Refining an antibody Fv against a Selaginella repeat protein

The starting design is an antibody Fv modelled against the pentacotripeptide-repeat region of a PRORP domain-containing protein from Selaginella moellendorffii. Every structure and effect on binding described here is a computational prediction, not a measurement. Residues are numbered sequentially along each chain.

Target: MPQHSTVAYRALLSFFAKANRMHEAQYLFHNMPEWDLVSWNTLLLAYAQDGQGLRAVRLLNELSLVEMPDEISFVSILLVCNHLGNVMDACSNFCSVTNDYGLKRIIRHYSCMVDVFGRAGYLDLAEYLIDVMPFVPEPWIKV

Starting design: VH: EVQLQESGPSLVKPSQTLSLTCSVTGDSVTSNAWSWIRKFPGNKLEYMGYIFPQGFTIYHPSLKSRISITRDTSKNQYYLQLNSVTTEDTATYYCASAKGDVWGAGTTVTVSS VL: DIVLTQSPATLSVTPGDSVSLSCRASQSIKKRLHWYQQKSHESPRLLIKYASILHSGIPSRFSGSGSGTDFTLSINSVETEDFGMYFCQQRKPKLFTFGGGTKLEIK

The heavy chain sits against a helical stretch of the target containing E62, L65 and V66, and its CDR-H2 also reaches target H30 and W35. The light chain meets the target loops around E34 and E67, with light K94 hydrogen bonding to the backbone of target H30 and M32. Each variant is compared with the parent, the best design so far.

With heavy A33->L, predicted binding comes out weaker than for the parent. This CDR-H1 alanine rests against target L65, and with leucine the complex cannot be placed reliably. The larger side chain may not fit so close to the helix.

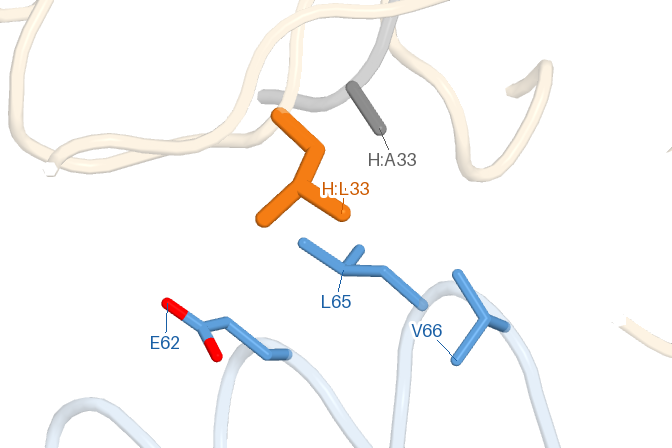
Heavy A33->L near target E62, L65 and V66, with the old side chain gray, the new one orange and target residues blue. Here and below, any dashes link polar atoms that lie close in one sampled model; the text follows the consensus of the predictions, so the two can differ.

Light R32->Y with light R91->Q, against the parent: a large predicted advantage to the parent. Light R32 forms a salt bridge with target E67, while light R91 grazes target L65, V66 and E67. The variant has no dependable pose. It removes positive charge near a glutamate, but neither replacement can be blamed individually.

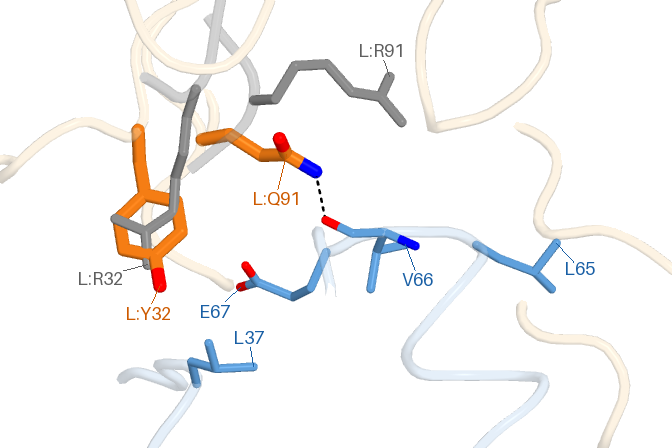
Light R32->Y and R91->Q near target L65, V66 and E67.

If heavy F52->M were made, binding would probably be little changed, so the parent stays. Methionine touches target W35, E62 and V66 just as phenylalanine does, although heavy I58 loses touch with target W35. A flexible nonpolar chain can apparently stand in for the ring.

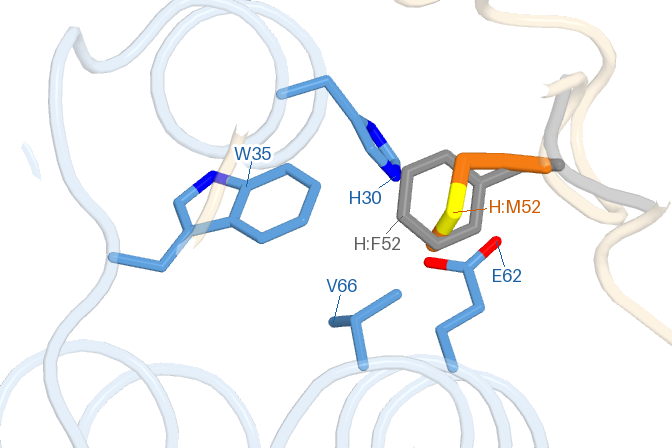
Heavy F52->M near target W35, E62 and V66.

With heavy A33->I and F56->W plus light K94->R and F96->M, predicted binding comes out far weaker. In the parent, heavy A33 meets target L65, heavy F56 meets target H30, light K94 bonds to the target backbone and light F96 meets target V66. No reliable pose emerges, and the cause could lie at any of these sites.

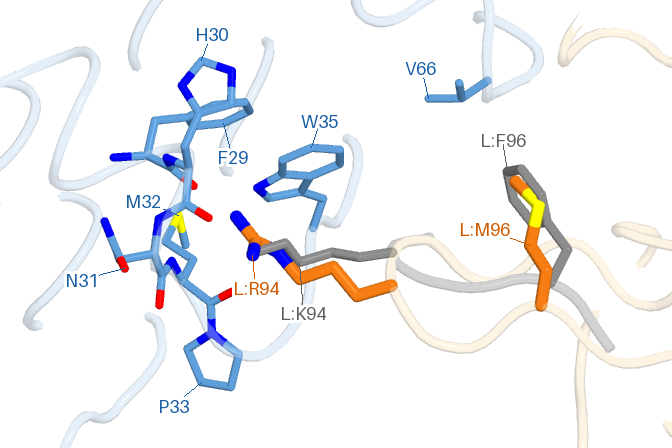
Light K94->R and F96->M, laid onto the parent's pose, near target H30, M32, W35 and V66.

Light K92->G against the parent: the predicted advantage goes to the parent. This CDR-L3 lysine makes a salt bridge with target E34, and the variant's placement is uncertain. Glycine removes the charge and may also loosen the loop, and either could account for the loss.

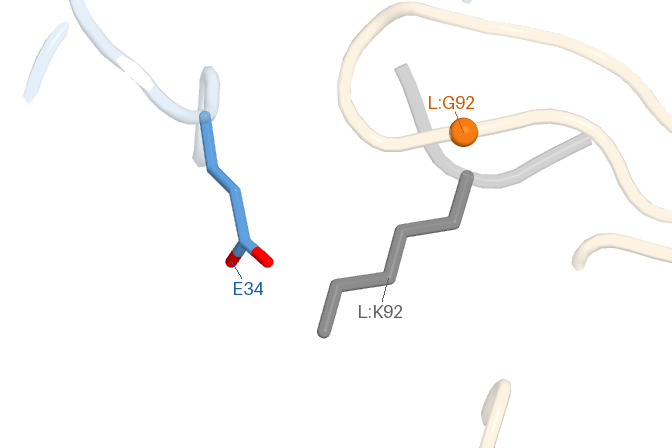
Light K92->G, laid onto the parent's pose, near target E34.

If heavy A33->G and K99->R were made, binding would probably improve, and this variant becomes the parent. Both original residues lie against target L65. Glycine now only brushes it, while arginine in CDR-H3 keeps that contact and adds a hydrogen bond to target S64. Elsewhere, heavy Q54 reaches target R58, and light P93 shifts from target E67 to V66. Extra room and arginine's longer reach are both plausible contributors.

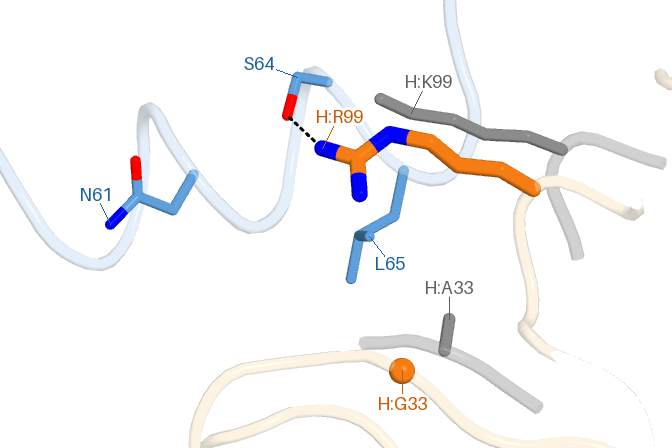
Heavy A33->G and K99->R near target N61, S64 and L65.

With light Y50->R and R91->Y, predicted binding comes out far weaker. In the current parent, light Y50 lies against target E67 and M68 and bonds to the E67 backbone, while light R91 bonds to the backbone of target L65. The variant cannot be placed with confidence. Putting arginine near a glutamate is evidently not enough here, though the two effects cannot be separated.

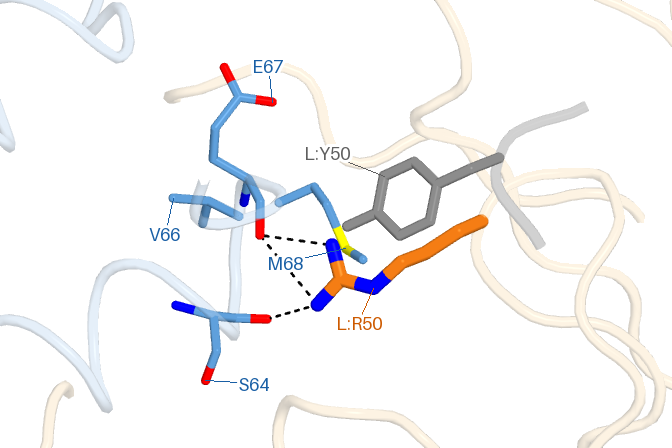
Light Y50->R near target V66, E67 and M68.

Heavy A98->L against the parent: the predicted advantage goes to the variant, which is carried forward. Alanine in CDR-H3 hardly reaches target L65, whereas leucine settles against both L65 and V66. Covering more of this hydrophobic patch is the likely benefit, even though heavy Q54 loses its contact with target R58.

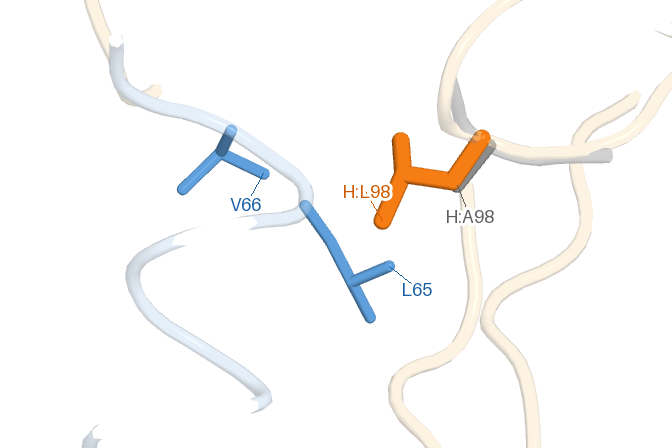
Heavy A98->L near target L65 and V66.

If heavy S31->I, F52->Y, L98->S and R99->K were made, binding would probably be badly compromised. Heavy I31 gains contacts with target V57, R58 and N61, and heavy K99 bonds to N61 in place of S64. However, heavy Y52 leaves target W35 and V66, and heavy S98 and the unchanged heavy Y50 also lose V66. The new contacts appear to be a poor trade for the hydrophobic ones.

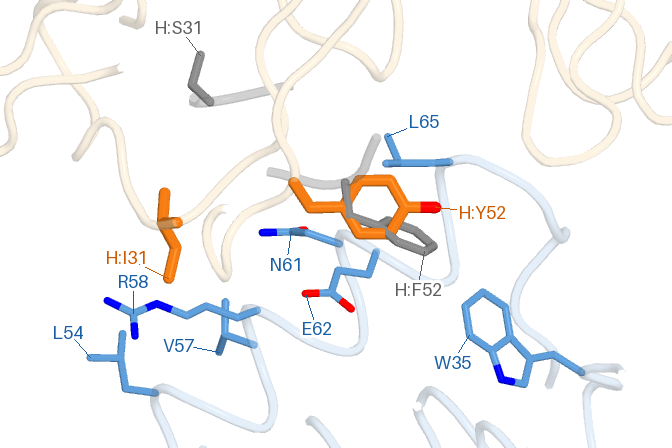
Heavy S31->I and F52->Y near target W35, R58, N61 and E62.

With heavy G33->S, P53->Y and I58->V plus light I53->Q, predicted binding comes out far weaker. Heavy S33 still skims target L65, and heavy V58 still meets target W35. Heavy Y53 gives up proline's contact with target L65 and bonds to the R58 backbone, while light Q53 draws back from target M68. Hydrogen bonds from heavy R99 to target S64 and from light Y50 to target E67 also disappear, suggesting a wider disturbance.

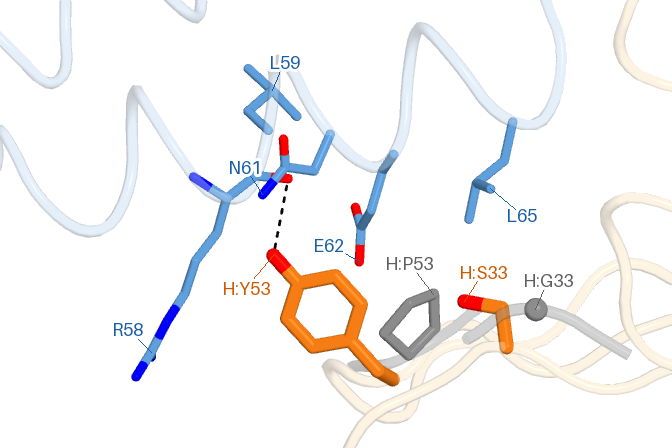
Heavy P53->Y and G33->S near target R58, E62 and L65.

Heavy Q54->S with light P93->G, against the parent: a predicted tie, so neither is kept at this point. Serine preserves glutamine's hydrogen bonding to target E62 with less surface contact, and glycine gives up proline's contacts with target W35 and V66. Light R32 gains a bond to the target W35 backbone, while heavy Y50 loses target V66. The gains and losses may roughly cancel.

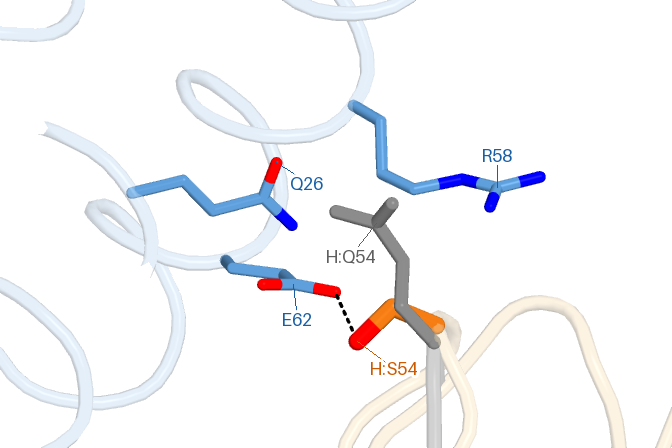
Heavy Q54->S near target Q26, R58 and E62.

If heavy Q54->S were made together with light R32->Q, Y50->Q and P93->G, binding would probably improve, and all four pass into the new parent. Heavy S54 again bonds to target E62, and light G93 has no lasting contact. Light Q32 touches target E67 without the salt bridge, and light Q50 keeps target M68 but lets go of E67. The two glutamines are all that distinguish this variant from the previous one, so as a pair they seem to help in this setting. Their contacts do not explain why.

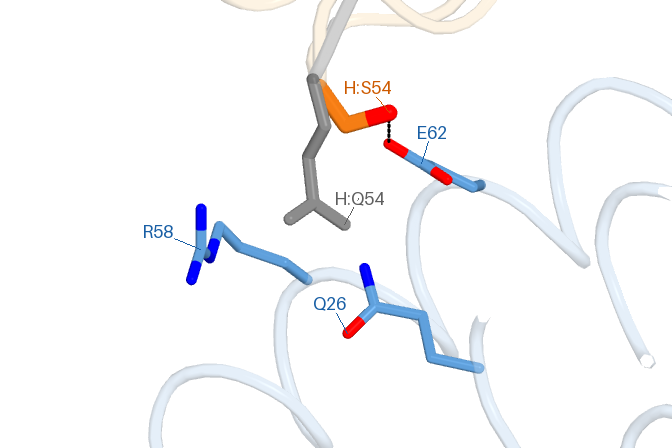
Heavy Q54->S as modelled in this variant, near target Q26, R58 and E62.

With heavy G33->I and L98->W plus light R91->K and F96->E, predicted binding comes out far weaker. Heavy I33 presses against target L65, while heavy W98 keeps only V66. Light K91 loses the bond to the target L65 backbone, light E96 loses target V66, and heavy R99 loses a bond to target S64. Crowding and a charge beside the hydrophobic patch are both reasonable suspects.

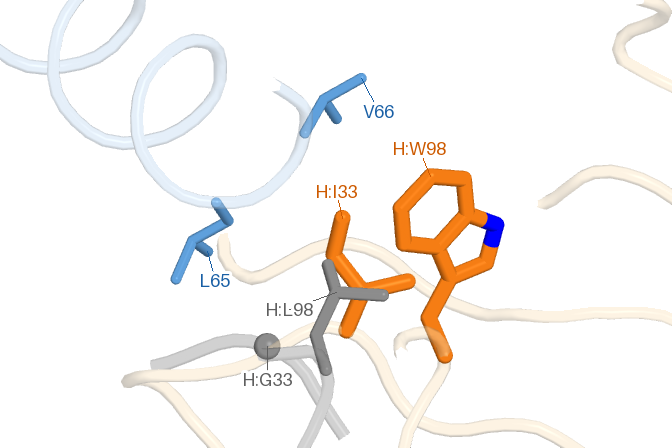
Heavy G33->I and L98->W near target L65 and V66.

Heavy F52->T and F56->R with light Q32->Y and F96->W, against the parent: a large predicted advantage to the parent. By now heavy F52 touches target W35, W40, E62 and V66, and heavy F56 touches target H30 and W35. Light Q32 and F96 meet target E67 and V66, respectively. The variant yields no trustworthy pose, perhaps partly because polar side chains take the place of both rings beside target W35.

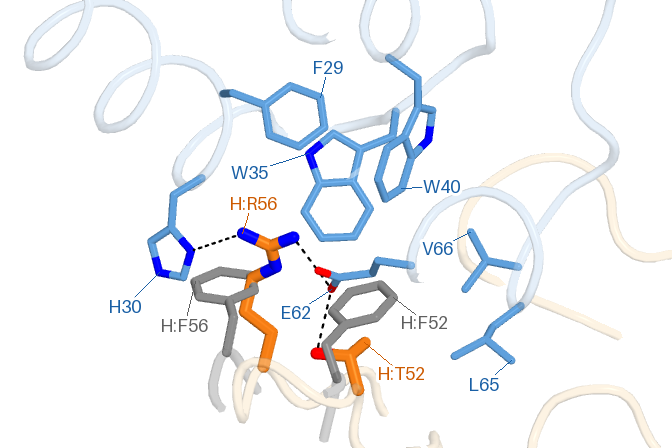
Heavy F52->T and F56->R near target H30, W35, W40 and V66.

If heavy G33->L, F56->S and L98->I were made along with light K92->E, binding would probably be severely compromised. The replacements add bulk beside target L65, remove a ring from target H30 and W35, reshape the contact with target L65 and V66, and put a negative charge near target E34. The pose is unresolved, though leucine at heavy 33 has already scored poorly on its own.

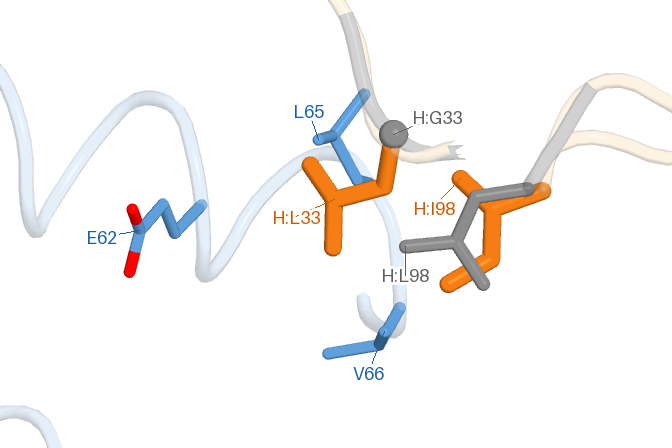
Heavy G33->L and L98->I, laid onto the parent's pose, near target E62, L65 and V66.

With heavy F56->N and L98->V, predicted binding comes out about equal, and the parent stays. Asparagine loses target W35 but adds a hydrogen bond to target H30. Valine keeps target L65 without reaching V66, and light Q32 slips off target E67. The new bond may offset these losses, and neither original side chain looks indispensable.

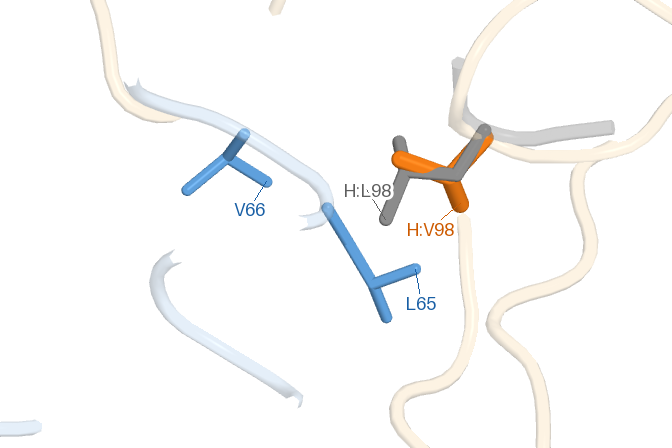
Heavy L98->V near target L65 and V66.

Heavy F52->Q and F56->L with light K92->L and F96->W, against the parent: the predicted advantage goes to the parent. Heavy L56 still meets target H30 and W35, light W96 still meets target V66, and light L92, like the lysine, only grazes target E34. Heavy Q52 bonds to the target E62 backbone but abandons W35, W40 and V66. That lost nonpolar contact is the likeliest cause, although it is not tested alone.

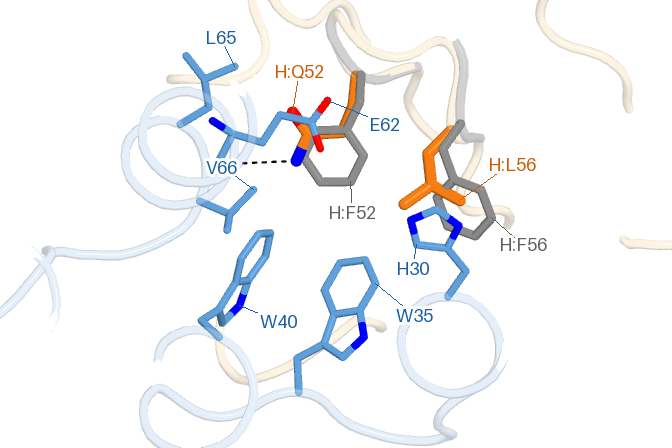
Heavy F52->Q and F56->L near target H30, W35, W40, E62 and V66.

The best design overall carries heavy A33->G, Q54->S, A98->L and K99->R with light R32->Q, Y50->Q and P93->G. Its interface is modelled with confidence, and its predicted binding is far better than that of the starting design.

Final design: VH: EVQLQESGPSLVKPSQTLSLTCSVTGDSVTSNGWSWIRKFPGNKLEYMGYIFPSGFTIYHPSLKSRISITRDTSKNQYYLQLNSVTTEDTATYYCASLRGDVWGAGTTVTVSS VL: DIVLTQSPATLSVTPGDSVSLSCRASQSIKKQLHWYQQKSHESPRLLIKQASILHSGIPSRFSGSGSGTDFTLSINSVETEDFGMYFCQQRKGKLFTFGGGTKLEIK

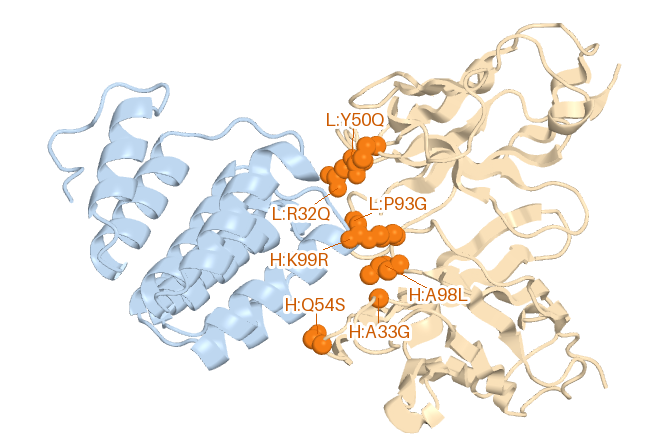
The final complex, with the target pale blue, the binder pale orange and side chains that differ from the start shown as orange spheres.

The predictions favor nonpolar cover over target L65, V66 and W35. That means phenylalanine or methionine at heavy 52 and leucine at heavy 98, where valine is tolerated in combination, supported by heavy P53, heavy I58 and light F96. Heavy 33 does best when very small. Heavy 56 can be phenylalanine or, in the pairing tried, an asparagine that bonds to target H30.

Around this core, the favored designs place hydrogen bonds from heavy R99 to target S64, from serine or glutamine at heavy 54 to target E62, and from light R91 and K94 to the target backbone. Beside target E67 and M68, they prefer paired glutamines at light 32 and 50, alongside heavy S54 and light G93, so the salt bridge to E67 appears dispensable.

The predictions argue against bulk at heavy 33 and glycine at light 92. More tentatively, since these changes only come in groups, they disfavor polar residues at heavy 52, a charge at light 96 and replacing light R91.